Student: The target is the ferric uptake regulation protein from Paracoccus aestuarii: MTHEIDDIEAQLRAKGVQVTRQRLAIVNVLRLAGDHPTADEILSRAKLEDESISQATVYRTLAALEKVGAVLKNDFDGAGARFELADRAHHDHLIDLDTGEVIEFHSELIESLQAQIAAELGYEIEWHRLELYARKRPGG

The starting design is this 66-residue minibinder: SIEIEIVVEVPTRKVTIPAVLRMRLRPRRPSRRPSARALRRAAELFERWLEAVPEVVERLLDERRR

The predicted pose of the binder on its target:
């Protein structure tokens, strides 16, 4: 869907990100990801589009995107940072402490409440991250 | 803009859940303090947030166990 990448390009420029062909390839990896890739996984996939993309380019691109809130960076249990596009991230995370599983969820109510709280205080949310840590109590 | 981190213990019927909410906030207008009415509304909304979180958690954990 080429017009979706064109929309993302315009959104990034509006946020002040310098957009290059290589940066768009990295963004397209994130757009098509059904998972939360690490920087190394992003590099491997981006090289399928453009072999000249370096690890340094991936890190600098992810840092620039994170700075403007276009990408979310998550580090669960110290296993290394994982990334996703912020405007496609309708998921918060539940960490099941019994299994180590990360369960993605989305609640329109929770997101609406967060936005309304910010608005009452005079703010817009540029990005957010909600992490819940749960353990099922034995005998409870 | 500012970045905030909210760390709360959210009680459920079964457990207390640590929750970490991180946000980057951009002012909608130049520097103005919220009114007392706005602060009351924000507090009421936060109480609703505290109620909604455990319902989501209980549903998600029950669904994965069945």
């Amino acid at each position: 869907m080429t017009h979706e990448i064109d929309d993302i390009e315009a959104q990034l420029r509006a946020k002040g990100v310098q957009v290059t062909r290589q940066r768009l390839a990295i963004v397209n990896v994130l757009r098509l990801a059904g998972d939360h890739p690490t920087a190394d996984e992003i590099l491997s996939r981006a090289k399928l589009e453009d072999e000249s993309i370096s690890q340094a380019t991936v890190y600098r691109t992810l840092a620039a995107l994170e700075k403007v809130g276009a990408v979310l960076k998550n580090d669960f249990d110290g296993a290394g940072a994982r990334f996703e596009l912020a405007d496609r991230a309708h998921h918060d995370h539940l960490i099941d402490l019994d299994t180590g599983e990360v369960i993605e969820f989305h609640s329109e109510l929770i997101e609406s409440l967060q936005a309304q709280i910010a608005a009452e205080l005079g703010y817009e949310i540029e990005w957010h991250r909600l992490e819940l840590y749960a353990r099922k109590r034995p005998g409870g | 803009s500012i970045e905030i981190e909210i760390v709360v213990e959210v009680p459920t019927r079964k457990v207390t859940i640590p929750a970490v909410l991180r946000m980057r906030l951009r002012p909608r207008r130049p520097s103005r303090r919220p009114s007392a009415r706005a602060l009351r509304r924000a507090a009421e909304l936060f109480e609703r947030w505290l109620e909604a979180v455990p319902e989501v958690v209980e549903r998600l954990l029950d669904e994965r166990r069945r």

How does it sit?

Tutor: Every structure here, and every gain, loss or tie, is a computational estimate rather than a measurement. The binder's second strand pairs with the target strand running from Glu124 to Tyr133 through backbone hydrogen bonds. Its helix covers a largely hydrophobic surface beside that strand, including the target's Leu94, Phe105, Leu113 and Ile117.

Student: What do R24E and V53I do together?

Tutor: Predicted affinity holds steady, so the starting sequence remains our working design. The binder's Glu24 keeps the backbone hydrogen bonds to the target's Glu126 and Trp127, and these need no particular side chain. Ile53 still touches the target's Leu132, though no longer Ile110.

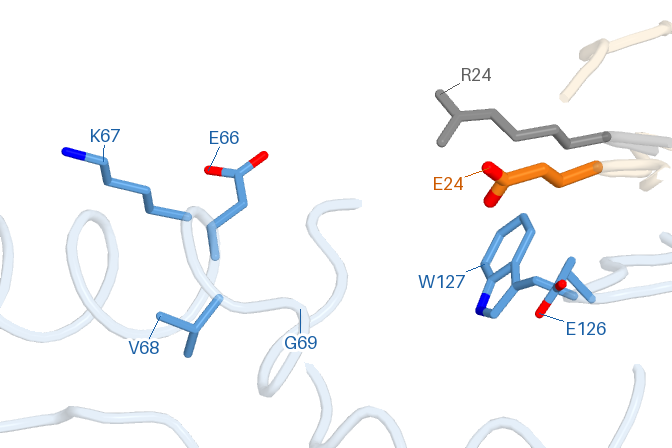
R24E near the target's Glu126 and Trp127, with the old side chain gray, the new one orange and target residues blue. Here and below, any dashes link polar atoms that lie close in one sampled model; the discussion ignores those that don't recur across predictions.

Student: And S1Y with R41Y?

Tutor: Predicted affinity falls. Tyr1, like the serine, only grazes the target. On the binder's helix, Tyr41 still lies against the target's Glu120 but cannot form arginine's salt bridge, a plausible cost. The binder's Trp49 also loses its hydrogen bond to Gln114.

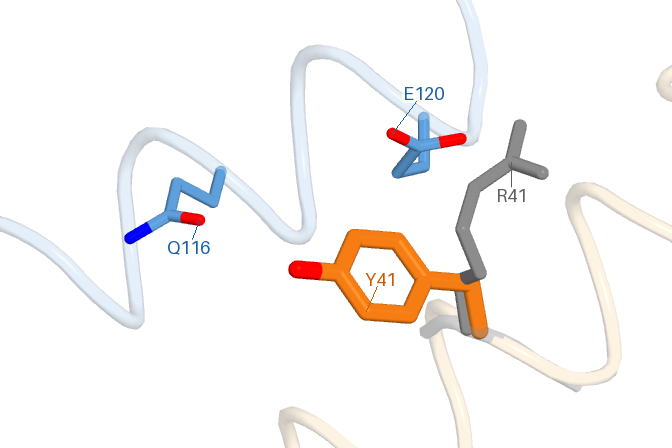
R41Y beside the target's Gln116 and Glu120.

Student: What about I17L, V20W and R24D, all in the pairing strand?

Tutor: This mutant is expected to be a weaker binder. Leu17 trades the target's Leu132 and Tyr133 for Ala134, while Trp20 picks up Tyr133. Asp24 gains a hydrogen bond to Trp127 but brings negative charge close to Glu126. Repulsion may contribute, although glutamate was tolerated here.

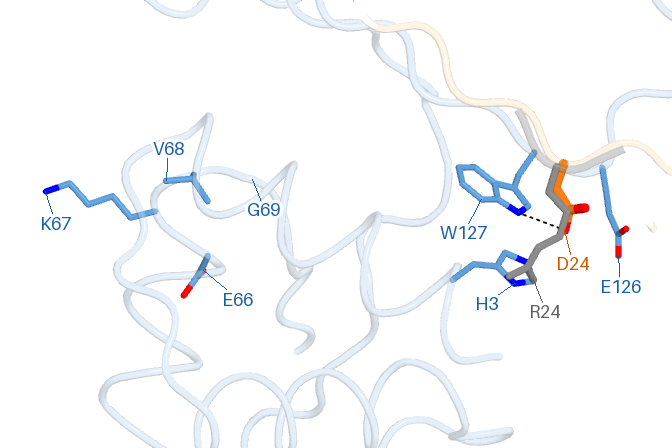
R24D with the target's Glu126 and Trp127.

Student: Suppose we combine A19I and L25R?

Tutor: Predicted affinity falls sharply. Ile19 reaches the target's Leu130, where alanine hardly touched anything. Leu25 rested on the target's Tyr123 and Ile125, but arginine keeps only Tyr123, and the binder's Arg26 loses its salt bridge to Glu126. A charge probably suits that hydrophobic spot poorly, though either mutation could be responsible.

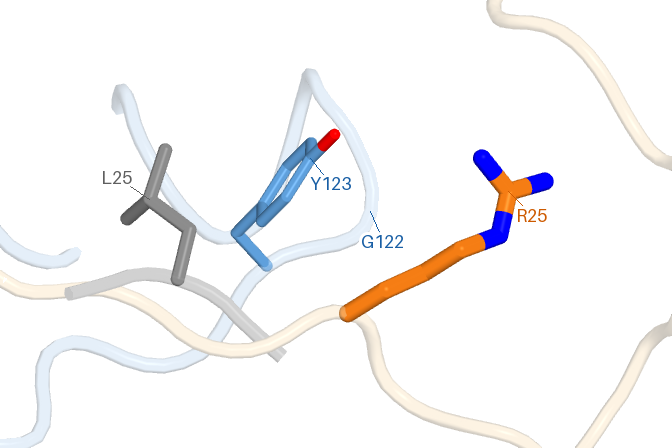
L25R near the target's Gly122 and Tyr123, with the old binder laid onto the new pose.

Student: How do A19K, R28Y and A42N fare?

Tutor: A much weaker binder is expected, and no reliable placement emerges, so there are no new contacts to read. Originally, Ala19 sat near the target's Leu132, Arg28 lay along Gly122 to Glu124, and Ala42 touched Leu121. Larger polar groups may fit badly where the alanines were.

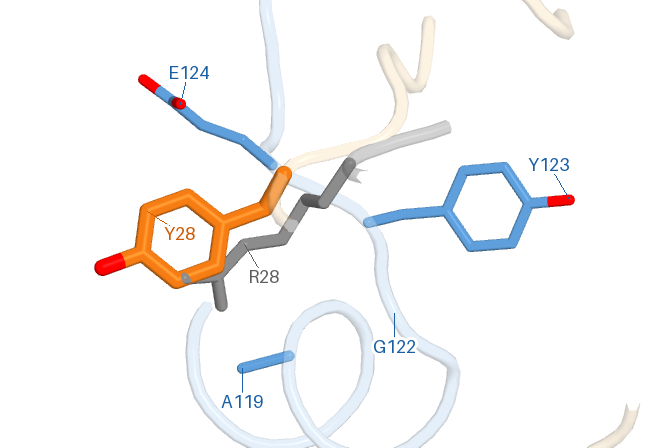
R28Y with the target's Gly122, Tyr123 and Glu124.

Student: What happens with I17L, L25E and A38Q?

Tutor: The predicted affinity falls. Leu17 adds contact with the target's Ala134, and Gln38 remains at the fringe near Glu120. Glu25 keeps leucine's neighbours, Tyr123 and Ile125, but pressing a carboxylate against them probably sacrifices favorable hydration. The same contacts can hide very different chemistry.

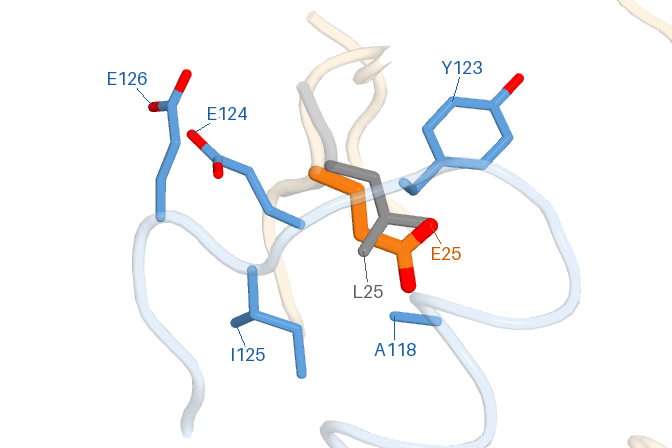
L25E beside the target's Tyr123 and Ile125.

Student: And R13P with L45F?

Tutor: Predicted affinity rises, and this becomes the working design. Loop position 13 has no lasting target contact as either residue. Leu45 touched the target's Gln116 and Ile117, while the broader phenylalanine also covers Leu113 and Glu120. That coverage could help, but so could proline stiffening the loop.

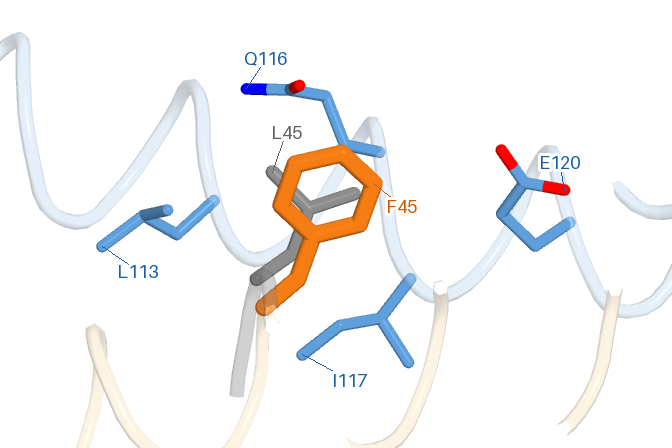
L45F against the target's Leu113, Gln116, Ile117 and Glu120.

Student: From there, what do L25H and A52K do?

Tutor: Predicted affinity falls steeply, and the complex cannot be modelled with confidence. Leu25 lay on the target's Tyr123 and Ile125, and Ala52 on Leu109. Both replacements bring polar groups to hydrophobic surfaces, which may explain the loss.

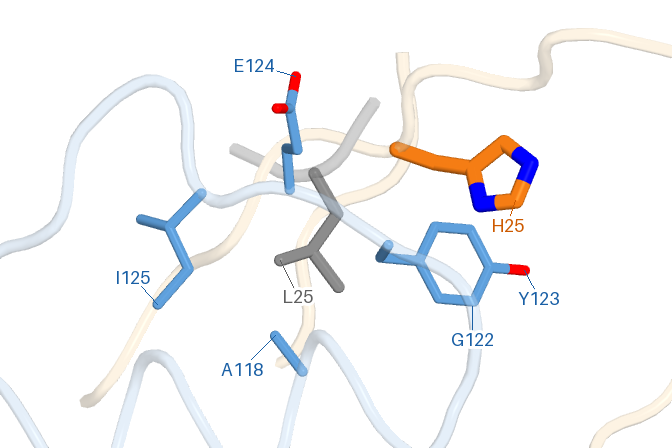
L25H near the target's Tyr123 and Ile125, with the mutant laid onto the earlier pose.

Student: What about R26T, R41H and A52W?

Tutor: Expect a far weaker binder. Thr26 hydrogen-bonds to the target's Glu126 but gives up the salt bridges to Glu124 and Glu126, and His41 gives up the one to Glu120. Trp52 adds a hydrogen bond to Ser107 and contact with Ile110. Either those gains cannot replace the charge pairs, or its bulk is itself a problem.

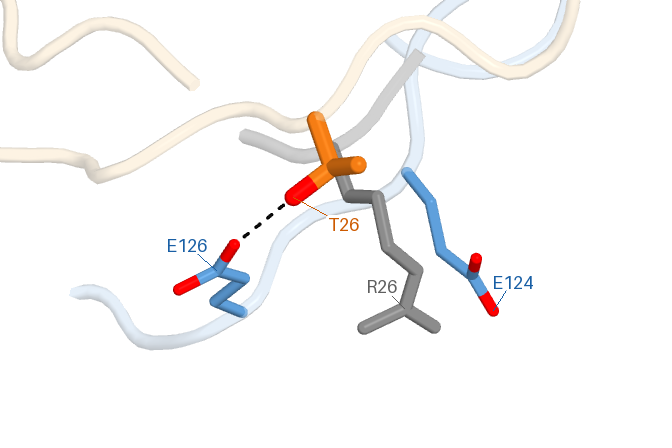
R26T facing the target's Glu124 and Glu126.

Student: How about R48P and L61Q in the helix?

Tutor: They lower the predicted affinity. Pro48 still touches the target's Leu113, but proline lacks the amide hydrogen a helix needs and may distort it. Gln61 exchanges leucine's hydrophobic contact with Leu94 for a hydrogen bond to the backbone of Arg135, possibly a poor trade.

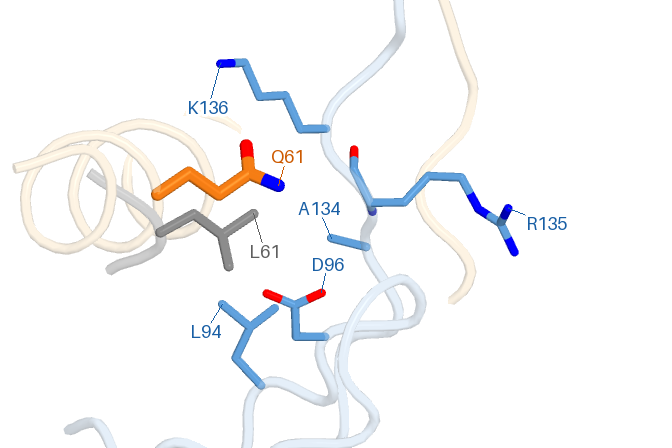
L61Q among the target's Leu94, Ala134 and Arg135.

Student: And R24L, P27K and V53W?

Tutor: Predicted affinity falls a long way, with no trustworthy pose. Arg24 lay over the target's Glu126 and Trp127, Pro27 on Tyr123, and Val53 on Leu132. Tryptophan might overcrowd the valine's site, but that is a guess.

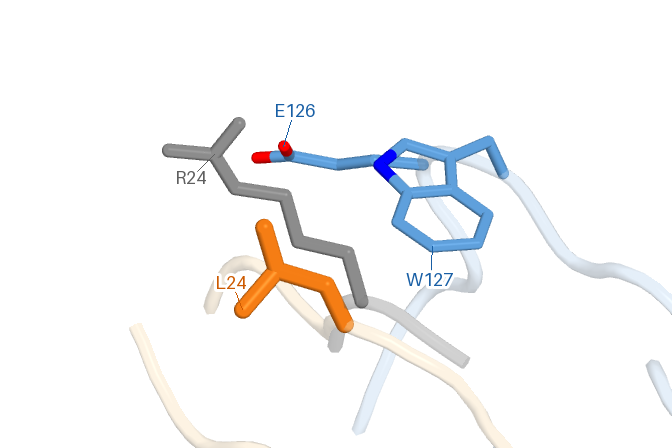
R24L by the target's Glu126 and Trp127, with the mutant laid onto the earlier pose.

Student: What comes of E3D with R24F?

Tutor: Predicted affinity is essentially unchanged, and the working design stays. Asp3 loses glutamate's marginal touch on the target's Trp127. Phe24 preserves the backbone bonds and packing at Glu126 and Trp127, suggesting again that arginine is dispensable here.

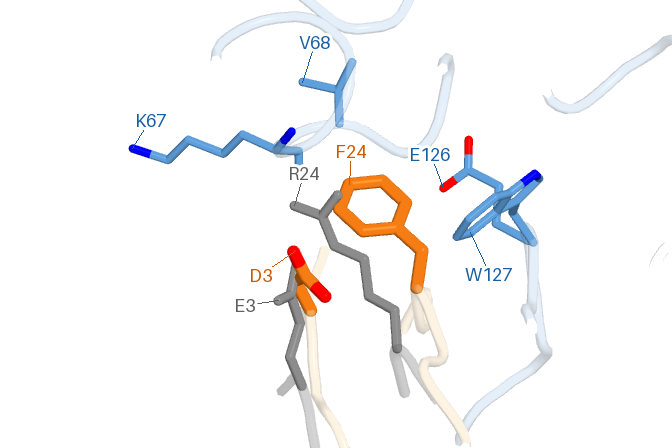
R24F and E3D with the target's Glu126 and Trp127.

Student: Suppose we take L21F, R26E and R41A?

Tutor: That is expected to be a weaker binder. Phe21 retains leucine's contacts with the target's Gln114, His128 and Leu130. However, Glu26 replaces the salt bridges to Glu124 and Glu126 with a like charge near Glu126, and Ala41 cannot pair with Glu120. These acidic residues appear to prefer positive partners.

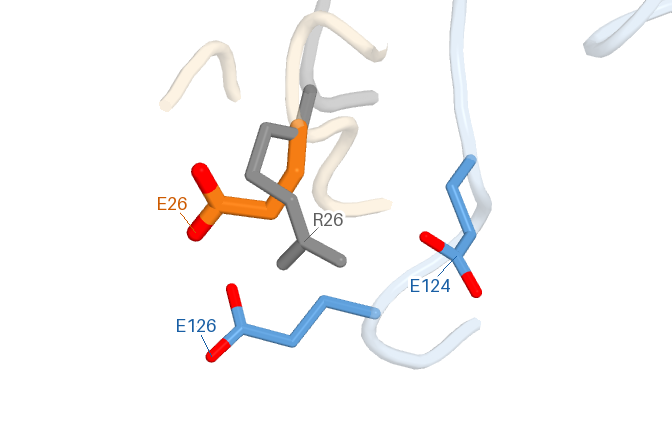
R26E opposite the target's Glu124 and Glu126.

Student: What do R22D, M23V and R65W do?

Tutor: Predicted affinity falls heavily. The binder shifts, with Asp22 losing the salt bridge that Arg22 makes to the target's Glu131 in the working design, and the shorter Val23 losing Ile125. Trp65 removes a like charge near Lys136 and spreads over Leu94, Asp96 and Ala134 to Lys136, but that seemingly cannot offset poorer packing along the strand.

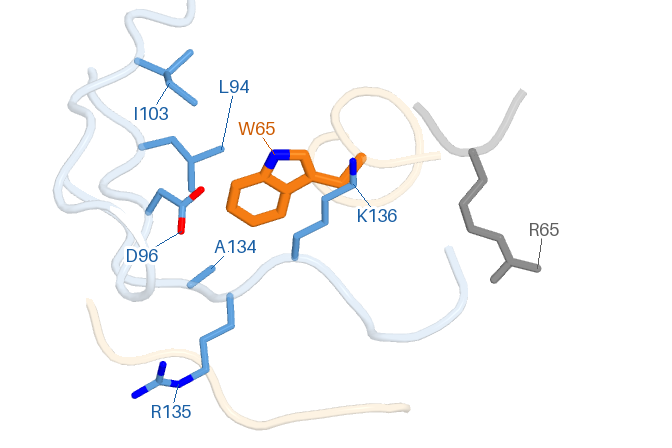
R65W near the target's Leu94, Asp96 and Lys136, with the old binder laid onto the new pose.

Student: And T16S, P18I and L60I?

Tutor: This mutant is expected to be a stronger binder and becomes the working design. Ser16 forms a backbone hydrogen bond with the target's Arg135 that threonine lacked, and the binder's Thr12 and Lys14 now bond to Arg137. Ile18 keeps the backbone bond to Tyr133, and removing proline may let the strand pairing extend. Ile60 adds Ile103 to the existing contacts with Leu94 and Phe105. The credit cannot be divided among them.

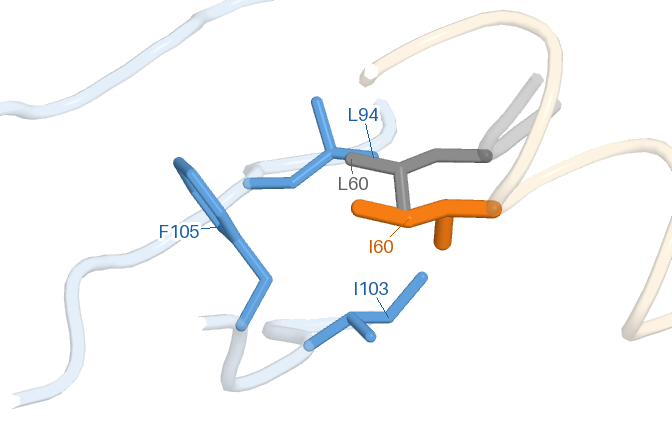
L60I against the target's Leu94, Ile103 and Phe105.

Student: What about I2V and A19K on that design?

Tutor: A large fall in affinity is predicted. The shorter Val2 loses the target's Tyr123, and Lys19 presses on Leu132, which alanine only brushed. Every mutant that enlarges position 19 fares badly, hinting at limited room, though each carries other mutations too.

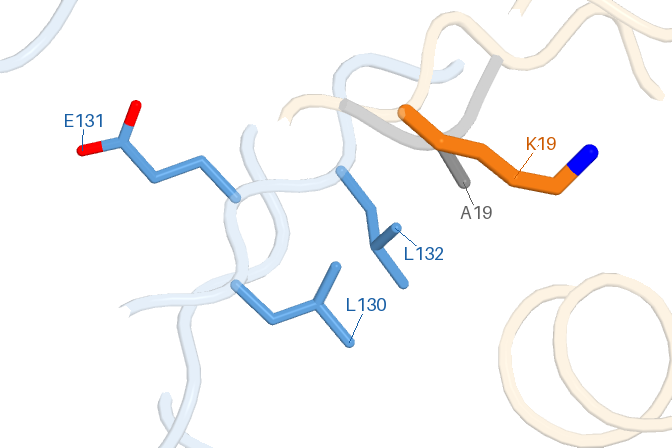
A19K beside the target's Leu130, Glu131 and Leu132.

Student: How do R28L and F45L fare?

Tutor: Predicted affinity stays about level. Leu28 keeps arginine's backbone bond to the target's Gly122 and its packing through Glu124. Leu45 gives up Leu113 and Glu120 with no evident net cost, which cautions against crediting phenylalanine for the earlier gain.

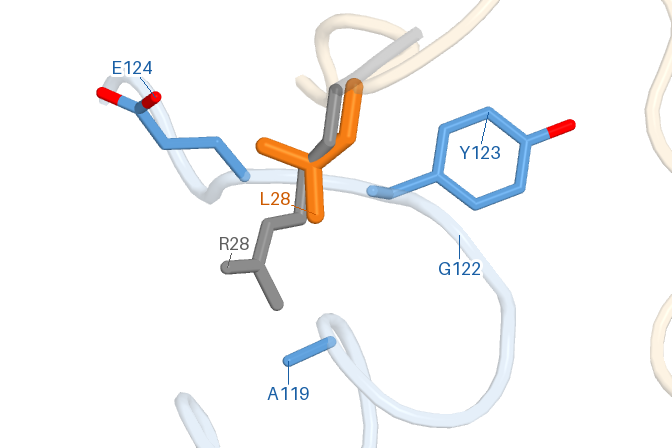
R28L by the target's Gly122, Tyr123 and Glu124, with the old binder laid onto the new pose.

Student: And R28L together with I17V and L50M?

Tutor: It is expected to be neither stronger nor weaker than the working design. Leu28 again preserves arginine's contacts. Val17 touches the target's Leu132, where isoleucine skimmed Tyr133 and Ala134, and position 50 stays off the interface.

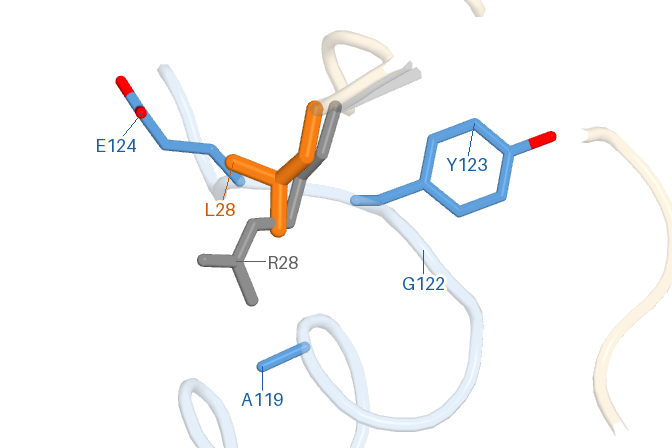
R28L alongside the target's Ala119, Gly122, Tyr123 and Glu124.

Student: What about R24W, L39M and F45A?

Tutor: There is no appreciable change in predicted affinity. Trp24 keeps its backbone bonds and packs against the target's Trp127, while Met39 settles onto Leu121. Ala45 retains only Gln116 and Ile117, so either the ring matters little or the other mutations compensate.

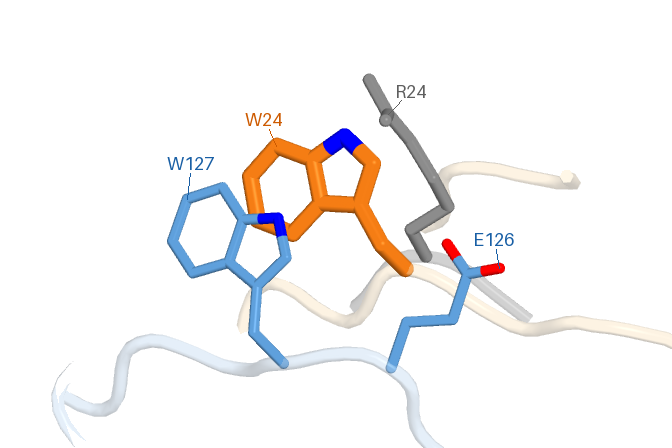
R24W next to the target's Glu126 and Trp127.

Student: Which design comes out best overall?

Tutor: The one carrying R13P, L45F, T16S, P18I and L60I. It has a confidently modelled interface and is expected to be a much stronger binder than the start: SIEIEIVVEVPTPKVSIIAVLRMRLRPRRPSRRPSARALRRAAEFFERWLEAVPEVVERILDERRR

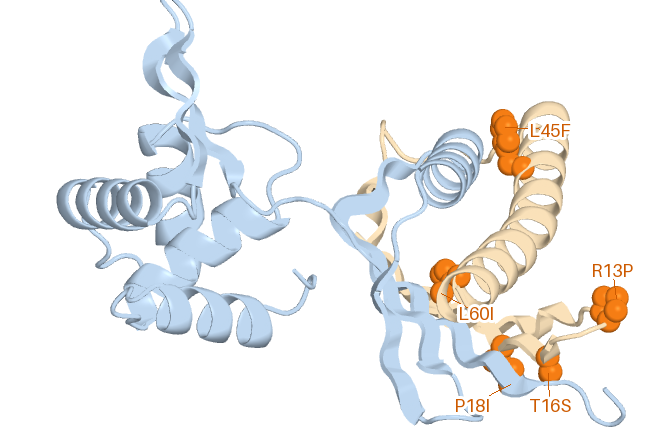
The final complex, with the target pale blue, the binder pale orange and side chains that differ from the start as orange spheres.

Student: So what does this target want from a binder?

Tutor: The predictions favor a long paired strand, with backbone bonds reaching from the target's Gly122 to Arg137. Along it, they favor hydrophobic side chains at binder positions 21, 23 and 25 and a small one at 19. Arginines at 22, 26 and 41 suit the target's Glu131, Glu124, Glu126 and Glu120. On the binder's helix, Trp49 covers the target's Leu113 and Gln114, and aliphatic residues at 53, 56, 57, 60 and 61 meet the patch around Leu94, Phe105 and Leu132. Binder positions 24, 28 and 45 accept several substitutions.

The predictions disfavor polar or charged residues at 25, larger ones at 19 or 52, proline within the helix, and giving up the salt-bridging arginines. Since these mutations all come in combinations, each preference is an inference.